An arginine stood out at this site on the 3-hydroxyacyl-[acyl-carrier-protein] dehydratase of Anaerospora hongkongensis, carrying its positive charge on a loop beside strands lined with leucines, alanines and lysines. The binder was a nanobody, numbered here sequentially along its chain. The structures were predictions and the binding verdicts were scored from them, so nothing was measured.

Target sequence, possibly a single domain: MRSREMELLLPQRDPFLFVDELISADSREITGVMTYDTAFPFYQEYVPGKKTVPPTLLIEALVQCGGAGVNKLGITGRELWGLAALEKVRFFAAVSPGSSIKMVVQNHKLSSRLIKQSGESFCNGRRILRATWFCLKLNAALR

Starting nanobody: DVQLVESGGGLVQPGGSLRLSCAASESIATSPYFAWYRQGPGEQRELVAVIDDEGDTIYADSVKGRFTISRDNAKNMVYLLMSNLRPEDTAVYYCNRFFSDPWGQGTQVTVSS

Predicted structure:
């Protein structure tokens, strides 16, 4: 069940909003959750009968979690933010229907225009994904 | 469109230093961001450093503590000071403003013993 807060914290809307709820956020760490069920519309099925969440959408979810947390801290406003770079991406496991995912994001740089974060996703304590990324404020970049 | 021209590359021994320059054809005072990227042999282009118009910076982990990005709006210049260079830093280095700028020719940095 998606928290109504998420639409206040992120500009994305269904079917492209991939965080159900923020659990906590402070200047060092942000935690959020997502459950993938039968209503999720983007499963890939390279092997018949075996649905998985596309890895790129797992990355997007982690980045959304980070952005929502920074907004909740009052560091960002209503401006659009864009992913400027993605590095150190590693996938450890696939995510199938029925999975509940915990996302933990670390804040490395937080400013009015530039954000650096890293994060990991977990299912039942098992690591799914880790990544490091930079974001920047798009309103300034579109000038 | 603003033209951005990279220079200052060369051959250097490990542990050495270089300063790369990025000259802009027009005033950069209103440009909110500049970045340095690099592309090693057979690799994808990667972000190295970003500076905004308030002087805040972000660095890739691989270069943090060794590289410094700076800008001089009066001279229409952006710089990358590289210290304690390693063979892994060998690449063509590019500067760019994000979004819609064409890539320049870049400047080759080669770190070899």
């Amino acid at each position: 069940m998606r928290s109504r807060e998420m639409e206040l914290l992120l500009p994305q809307r269904d079917p492209f909003l991939f965080v159900d709820e923020l659990i906590s956020a402070d200047s060092r760490e942000i935690t959020g959750v997502m459950t993938y069920d039968t209503a999720f519309p983007f499963y890939q099925e390279y092997v018949p009968g075996k649905k998985t969440v596309p890895p790129t959408l797992l990355i997007e979810a982690l980045v959304q979690c980070g952005g929502a947390g920074v907004n909740k801290l009052g560091i960002t406003g209503r401006e659009l933010w864009g992913l400027a770079a993605l590095e150190k991406v590693r996938f450890f496991a696939a995510v199938s229907p029925g999975s509940s995912i915990k996302m933990v994001v670390q804040n490395h740089k937080l400013s009015s225009r530039l954000i650096k974060q890293s994060g990991e996703s977990f299912c039942n304590g098992r690591r799914i994904l880790r990544a490091t990324w930079f974001c920047l404020k798009l309103n300034a970049a579109l000038r | 469109d603003v033209q951005l021209v990279e220079s200052g590359g060369g051959l250097v021994q490990p542990g050495g230093s270089l300063r790369l320059s990025c000259a802009a054809s027009e005033s950069i005072a209103t440009s909110p961001y500049f970045a340095w990227y690099r592309q090693g042999p057979g690799e994808q282009r990667e972000l190295v450093a970003v500076i905004d118009d308030e002087g805040d910076t972000i660095y890739a982990d691989s270069v943090k503590g060794r590289f410094t990005i700076s800008r001089d709006n009066a001279k229409n210049m952006v710089y990358l000071l590289m210290s304690n260079l390693r063979p892994e830093d060998t690449a063509v280095y590019y500067c760019n403003r994000f979004f819609s700028d064409p890539w320049g020719q870049g400047t080759q940095v080669t770190v070899s013993s």

That arginine, the target's Arg113, faced the nanobody's first two binding loops, CDR1 and CDR2. The third, CDR3, lay near the target's Leu136 and Leu138. In the framework, Leu47 met the target's Ala85 and Phe134, and Asp61 paired with its Lys88 and Lys116. A script chose each round's substitutions and applied them to the best design so far.

## Round 1: positions 52, 57 and 98

The substitutions were aspartate 52 to isoleucine and threonine 57 to tryptophan in CDR2, and phenylalanine 98 to tryptophan in CDR3. Asp52 had rested against the target's Arg113 and Leu114, Thr57 had grazed Lys109 and Leu114, and Phe98 had covered Ala84 and Leu136.

Predicted binding fell far below that of the starting design. The variant could not be placed reliably, so its contacts were unknown, though two bulky tryptophans may have crowded the interface.

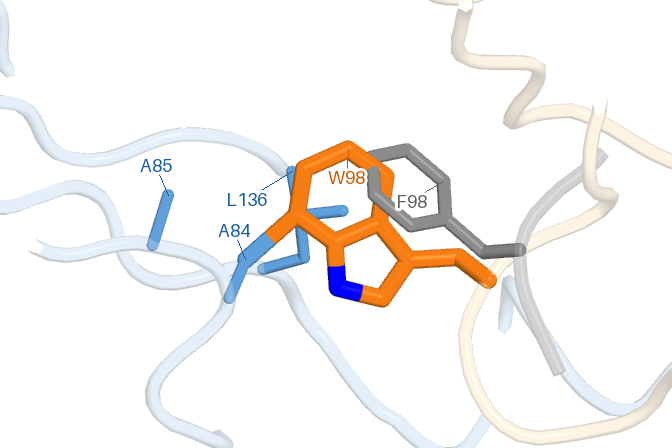
Phenylalanine 98 to tryptophan near the target's Ala84, Ala85 and Leu136, with the old side chain gray, the new one orange and target residues blue. In every panel, a dashed line is a polar contact in that particular model; the text goes by what most predictions agree on, which may be fewer bonds.

## Round 2: positions 32, 33 and 99

This round changed proline 32 to tyrosine and tyrosine 33 to leucine in CDR1, and phenylalanine 99 to arginine in CDR3. Pro32 had brushed the target's Arg113, and Phe99 had touched Leu138. Tyr33 had hydrogen-bonded to the backbone of Arg113 and Lys137 while lying against Arg113, Leu114 and Leu136.

The expected effect on affinity was strongly detrimental, and no dependable pose emerged. Leucine has no hydroxyl to make those hydrogen bonds, one plausible cause among the three changes.

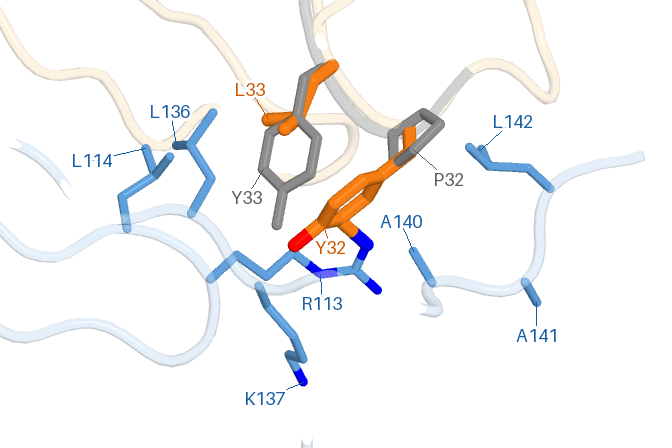
Tyrosine 33 to leucine and proline 32 to tyrosine, near the target's Arg113, Leu114, Leu136 and Lys137.

## Round 3: positions 53, 58 and 98

Next came aspartate 53 to asparagine, isoleucine 58 to serine and phenylalanine 98 to valine. In CDR2, Asp53 had formed a salt bridge with the target's Arg113, and Ile58 had spanned Lys109, Leu114, Ile115, Lys116 and Phe134. Phe98 had met Ala84 and Leu136.

The set impaired predicted binding and left the pose uncertain. Small, polar serine may have left the broad patch beneath position 58 uncovered.

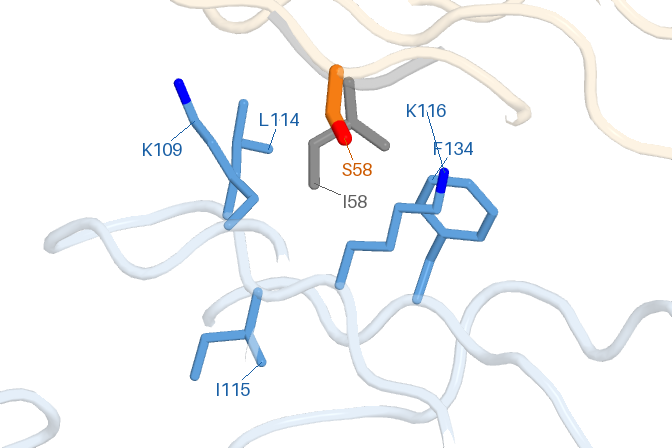
Isoleucine 58 to serine, with the target's Lys109, Leu114, Ile115, Lys116 and Phe134.

## Round 4: positions 52, 59 and 99

The script combined aspartate 52 to glutamine, tyrosine 59 to arginine and phenylalanine 99 to tyrosine. Asp52 had adjoined the target's Arg113 and Leu114, the backbone of Tyr59 in CDR2 had hydrogen-bonded to Lys116, and Phe99 had contacted Leu138.

Per the model, binding moved sharply downward, with no trustworthy pose. Removing an acid and adding a base probably suited this positively charged surface poorly.

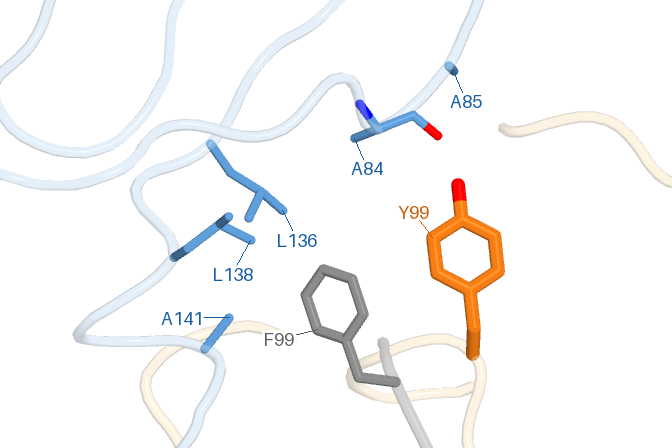
Phenylalanine 99 to tyrosine, laid onto the earlier design's pose, near the target's Ala84, Leu136 and Leu138.

## Round 5: positions 56, 58 and 99

Here the substitutions were aspartate 56 to glutamine, isoleucine 58 to tyrosine and phenylalanine 99 to tryptophan. Asp56, in CDR2, had made a salt bridge with the target's Lys109. Ile58 had occupied the patch around Leu114 and Phe134, and Phe99 had leaned on Leu138.

The predicted effect was heavily unfavorable, and the binder's position was unresolved. Glutamine cannot form a salt bridge, and the larger rings may have fitted badly.

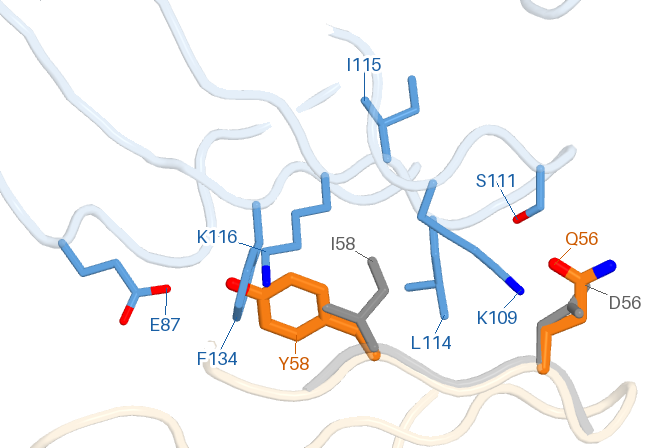
Isoleucine 58 to tyrosine and aspartate 56 to glutamine, overlaid on the earlier pose, near the target's Lys109, Leu114, Lys116 and Phe134.

## Round 6: positions 30, 56 and 99

This variant carried threonine 30 to leucine, aspartate 56 to isoleucine and phenylalanine 99 to tryptophan. Thr30, in CDR1, had made no lasting contact, whereas Asp56 had paired with the target's Lys109 and Phe99 had touched Leu138.

The combination greatly weakened modelled binding and gave no credible pose. As in round 5, the lost charge and the tryptophan were both suspects.

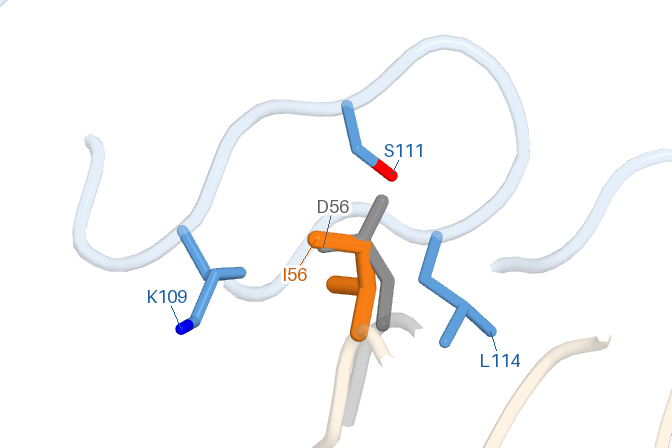
Aspartate 56 to isoleucine, with the target's Lys109, Ser111 and Leu114.

## Round 7: positions 30, 32 and 98

The round brought threonine 30 to asparagine, proline 32 to isoleucine and phenylalanine 98 to valine. Thr30 had lacked a stable partner, Pro32 had skimmed the target's Arg113, and Phe98 had covered Ala84 and Leu136.

Predicted binding moved upward, making this the best design so far. Asn30 remained free, Ile32 nestled against the target's Arg113 and Ala140, and Val98 kept only Leu136. The binder's Val50 reached Leu136, Phe99 reached Gly82, and Arg97 hydrogen-bonded to the backbone of Arg143, while Ile58 lost Ile115 and Lys116.

A fuller side chain at 32 and a smaller one at 98 may have let the loops settle differently, though neither was isolated. Val98 had also appeared in round 3, suggesting that its companions caused that decline.

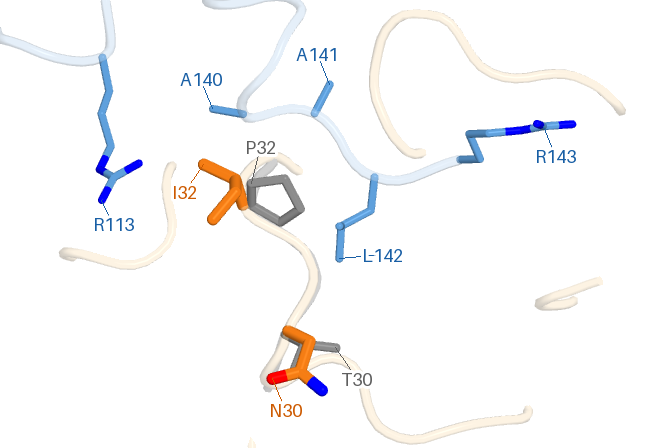
Proline 32 to isoleucine and threonine 30 to asparagine, near the target's Arg113, Ala140 and Arg143.

## Round 8: positions 32 and 52

The substitutions were isoleucine 32 to alanine and aspartate 52 to glycine. Ile32 had contacted the target's Arg113 and Ala140, and Asp52 had rested on Leu114.

The computed effect on affinity was severely detrimental. Ala32 retained only Ala140, and Gly52 scarcely reached Leu114. The binder's Asp56 traded its Lys109 salt bridge for a hydrogen bond to Ser111, Val50 left Leu136, and Asp61 lost a backbone hydrogen bond to Glu87. Trimming both side chains probably loosened the fit well beyond their own positions.

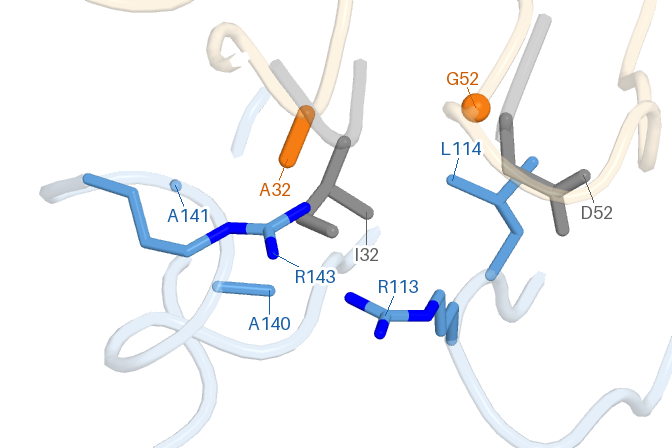
Isoleucine 32 to alanine and aspartate 52 to glycine, near the target's Arg113, Leu114 and Ala140.

## Round 9: positions 33, 53 and 99

Starting again from the round 7 design, the script made tyrosine 33 to leucine, aspartate 53 to tryptophan and phenylalanine 99 to tryptophan. Tyr33 had hydrogen-bonded to the target's backbone at Arg113 and Lys137, and Asp53 had paired with Arg113. Phe99 had stretched across Gly82, Leu83, Ala84, Leu138 and Ala141.

These changes badly impaired predicted binding, leaving no reliable pose. The missing hydroxyl or the added bulk could have been responsible.

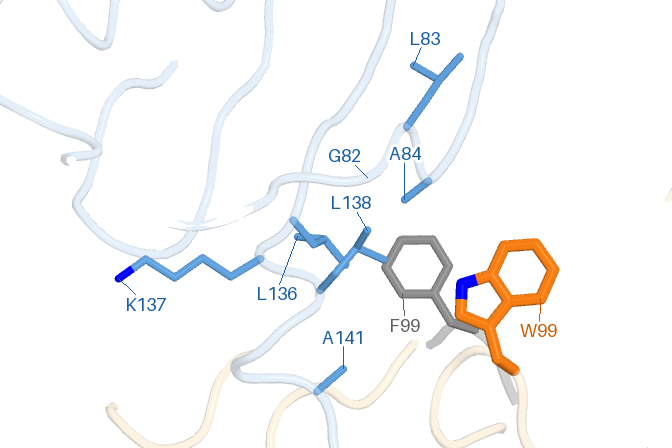
Phenylalanine 99 to tryptophan, placed on the earlier pose, near the target's Gly82, Leu83, Ala84 and Leu138.

## Round 10: positions 50, 58 and 97

This round tried valine 50 to tryptophan and isoleucine 58 to valine in CDR2, with arginine 97 to lysine in CDR3. Val50 had touched the target's Leu136, Ile58 had met Lys109, Leu114 and Phe134, and Arg97 had hydrogen-bonded to the Arg143 backbone.

Modelled binding dropped steeply, and the placement was doubtful. Tryptophan may have overfilled valine's space, while the other two substitutions shortened the binder's reach.

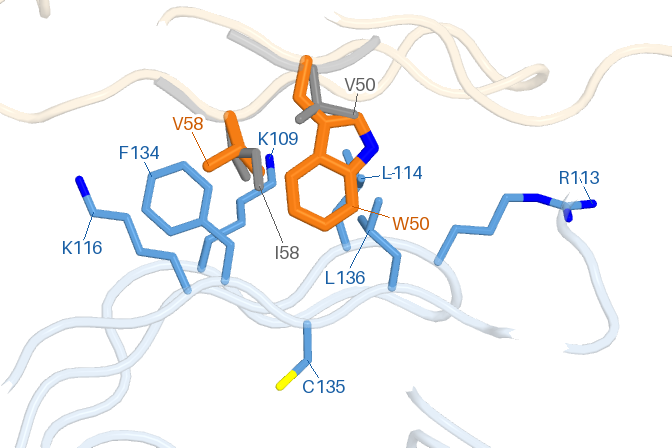
Isoleucine 58 to valine and valine 50 to tryptophan, set on the earlier pose, near the target's Lys109, Leu114, Phe134 and Leu136.

## Round 11: positions 53, 57 and 58

All three substitutions lay in CDR2: aspartate 53 to alanine, threonine 57 to serine and isoleucine 58 to methionine. Asp53 had paired with the target's Arg113, Thr57 had grazed Lys109 and Leu114, and Ile58 had contacted Lys109, Leu114 and Phe134.

The expected effect was beneficial, and this became the best design so far. Met58 kept its predecessor's partners and recovered the target's Ile115 and Lys116, while the Ser57 backbone hydrogen-bonded to Lys109. Ala53 made no steady contact, but Asp52 left Leu114 and took over the Arg113 salt bridge. Asp56 gained a hydrogen bond to Ser111. On the other hand, Ile32 lost Arg113, Tyr33 lost Ala141, and the binder's Glu46 neared the like-charged Glu87.

Long, flexible methionine may have followed the patch better than serine, valine or rigid tyrosine could, although the gain belonged to the whole set.

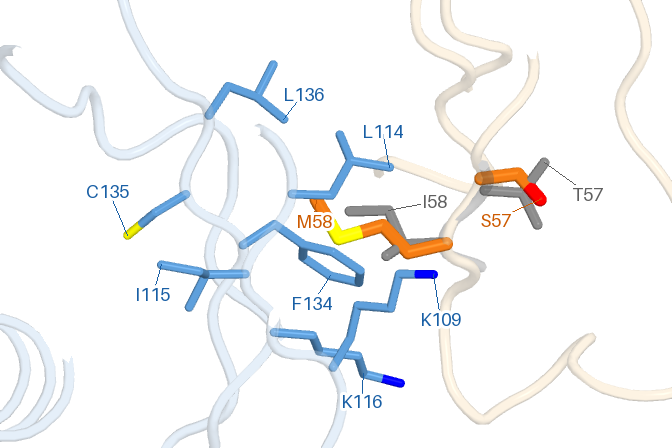
Isoleucine 58 to methionine and threonine 57 to serine, near the target's Lys109, Leu114, Ile115, Lys116 and Phe134.

## Round 12: positions 52 and 56

The changes were aspartate 52 to glutamine and aspartate 56 to asparagine. Asp52 had formed a salt bridge with the target's Arg113. Asp56 had formed one with Lys109, besides contacting Ser111 and Leu114.

The pair greatly reduced predicted affinity, and no convincing pose remained. Amides can still hydrogen-bond, so the result suggested that negative charge mattered at one or both positions.

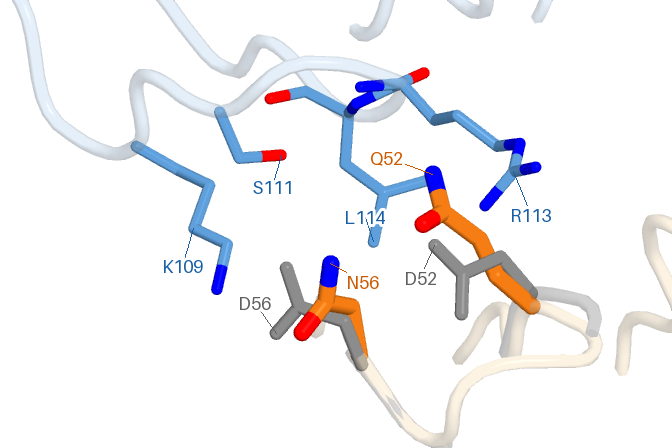
Aspartate 56 to asparagine and aspartate 52 to glutamine, overlaid on the earlier pose, with the target's Lys109, Ser111, Arg113 and Leu114.

## Round 13: positions 31 and 50

The script made serine 31 to isoleucine and valine 50 to isoleucine. Ser31, in CDR1, had no persistent contact, and Val50 had touched the target's Leu136.

Per the model, binding rose, and both substitutions entered the best design so far. Ile31 still had no steady partner, Ile50 stayed against Leu136, and the binder's Glu46 no longer sat near the target's Glu87. The contacts explained little, though eased repulsion or a snugger fit at 50, without tryptophan's bulk, may have helped.

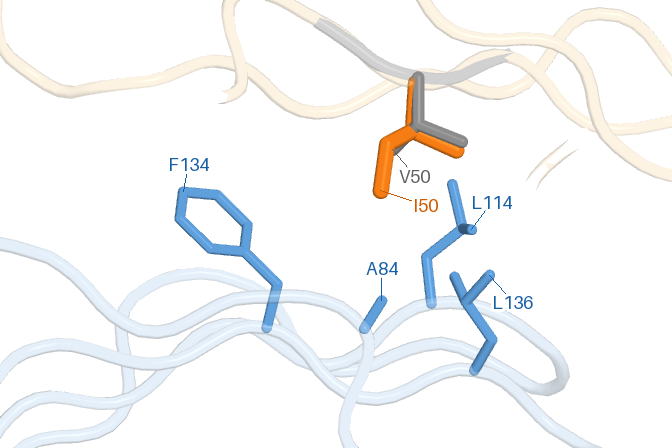
Valine 50 to isoleucine, with the target's Ala84, Leu114, Phe134 and Leu136.

## Round 14: positions 33, 98 and 99

This round combined tyrosine 33 to glutamine, valine 98 to asparagine and phenylalanine 99 to valine. Tyr33 had hydrogen-bonded to the target's backbone and, like Val98, touched Leu136. Phe99 had covered Gly82, Leu83, Ala84 and Leu138.

The predicted effect was very harmful, and the pose could not be trusted. Losing two rings and placing amides beside a leucine probably stripped away hydrophobic contact.

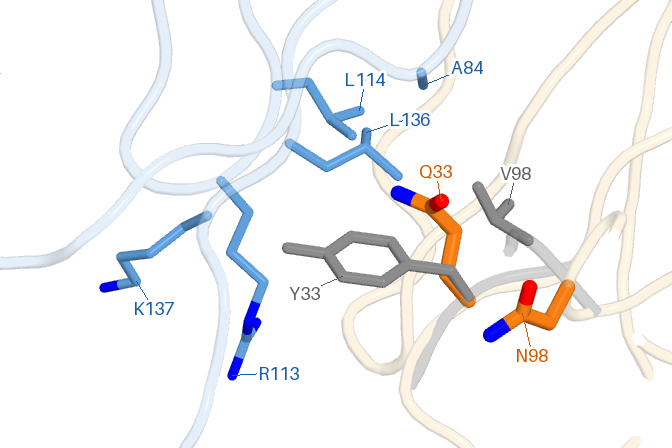
Tyrosine 33 to glutamine and valine 98 to asparagine, laid onto the earlier pose, near the target's Arg113, Leu114, Leu136 and Lys137.

## Round 15: positions 56 and 99

The substitutions were aspartate 56 to leucine and phenylalanine 99 to arginine. Asp56 had engaged the target's Lys109, Ser111 and Leu114, and Phe99 had lain between Gly82, Leu83, Ala84 and Leu138.

Together they sharply impaired computed binding, with no settled pose. Each plausibly mismatched its surroundings, putting a hydrocarbon beside a lysine and a charge on a nonpolar patch.

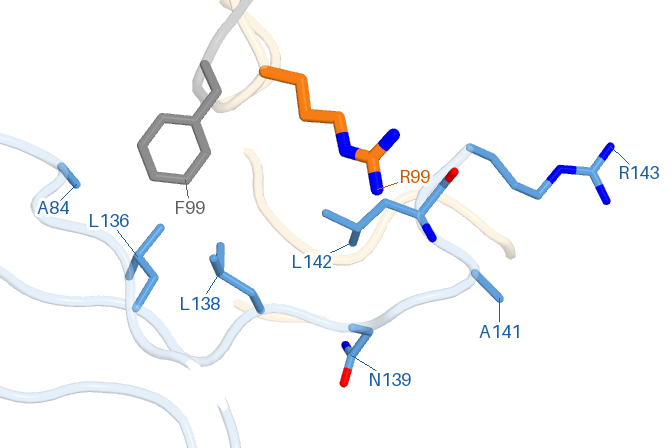
Phenylalanine 99 to arginine, placed on the earlier pose, near the target's Ala84, Leu136 and Leu138.

## The resulting design

The best design overall came from round 13 and carried the substitutions of rounds 7, 11 and 13. It had a confidently modelled interface and was predicted to bind far better than the starting nanobody.

Final nanobody: DVQLVESGGGLVQPGGSLRLSCAASESIANIIYFAWYRQGPGEQRELVAIIDAEGDSMYADSVKGRFTISRDNAKNMVYLLMSNLRPEDTAVYYCNRVFSDPWGQGTQVTVSS

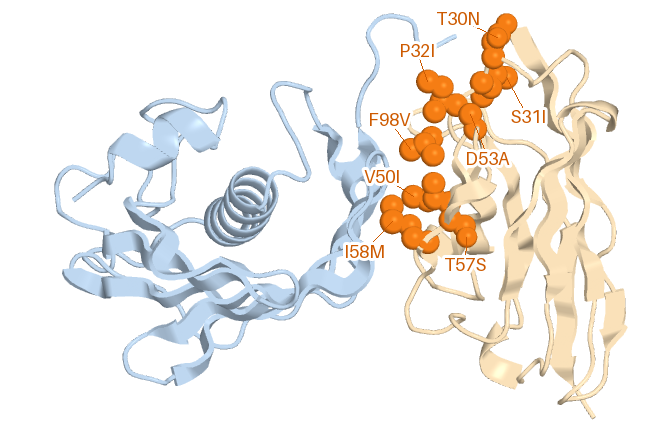
The whole final complex, with the target pale blue, the binder pale orange and the side chains that differ from the start as orange spheres.

## What this target wanted

The predictions favored hydrophobic side chains of the right size over the target's strands: Ile50 and Val98 against Leu136, Met58 across Leu114 through Lys116 and Phe134, and Phe99 between Gly82 and Leu138, alongside the untested Leu47. Tyr33 supplied both a ring for the leucines and hydrogen bonds to the backbone. Every variant that replaced Tyr33 or Phe99 fared far worse, though always with other changes present.

They also favored acids facing the target's basic residues: Asp56 at Lys109, Asp61 at Lys88 and Lys116, and Asp52 and Glu54 beside Arg113. That arginine's salt bridge passed from Asp53 to Asp52 and finally to Glu54, suggesting that a nearby acid mattered more than any one pairing, although no variant lacking Asp52 did well.

The changes to avoid, as far as these combined substitutions could show, were removing the charge at 52 or 56, shrinking the side chains at 32 or 58, giving up the rings at 33 and 99, and introducing tryptophan into this interface.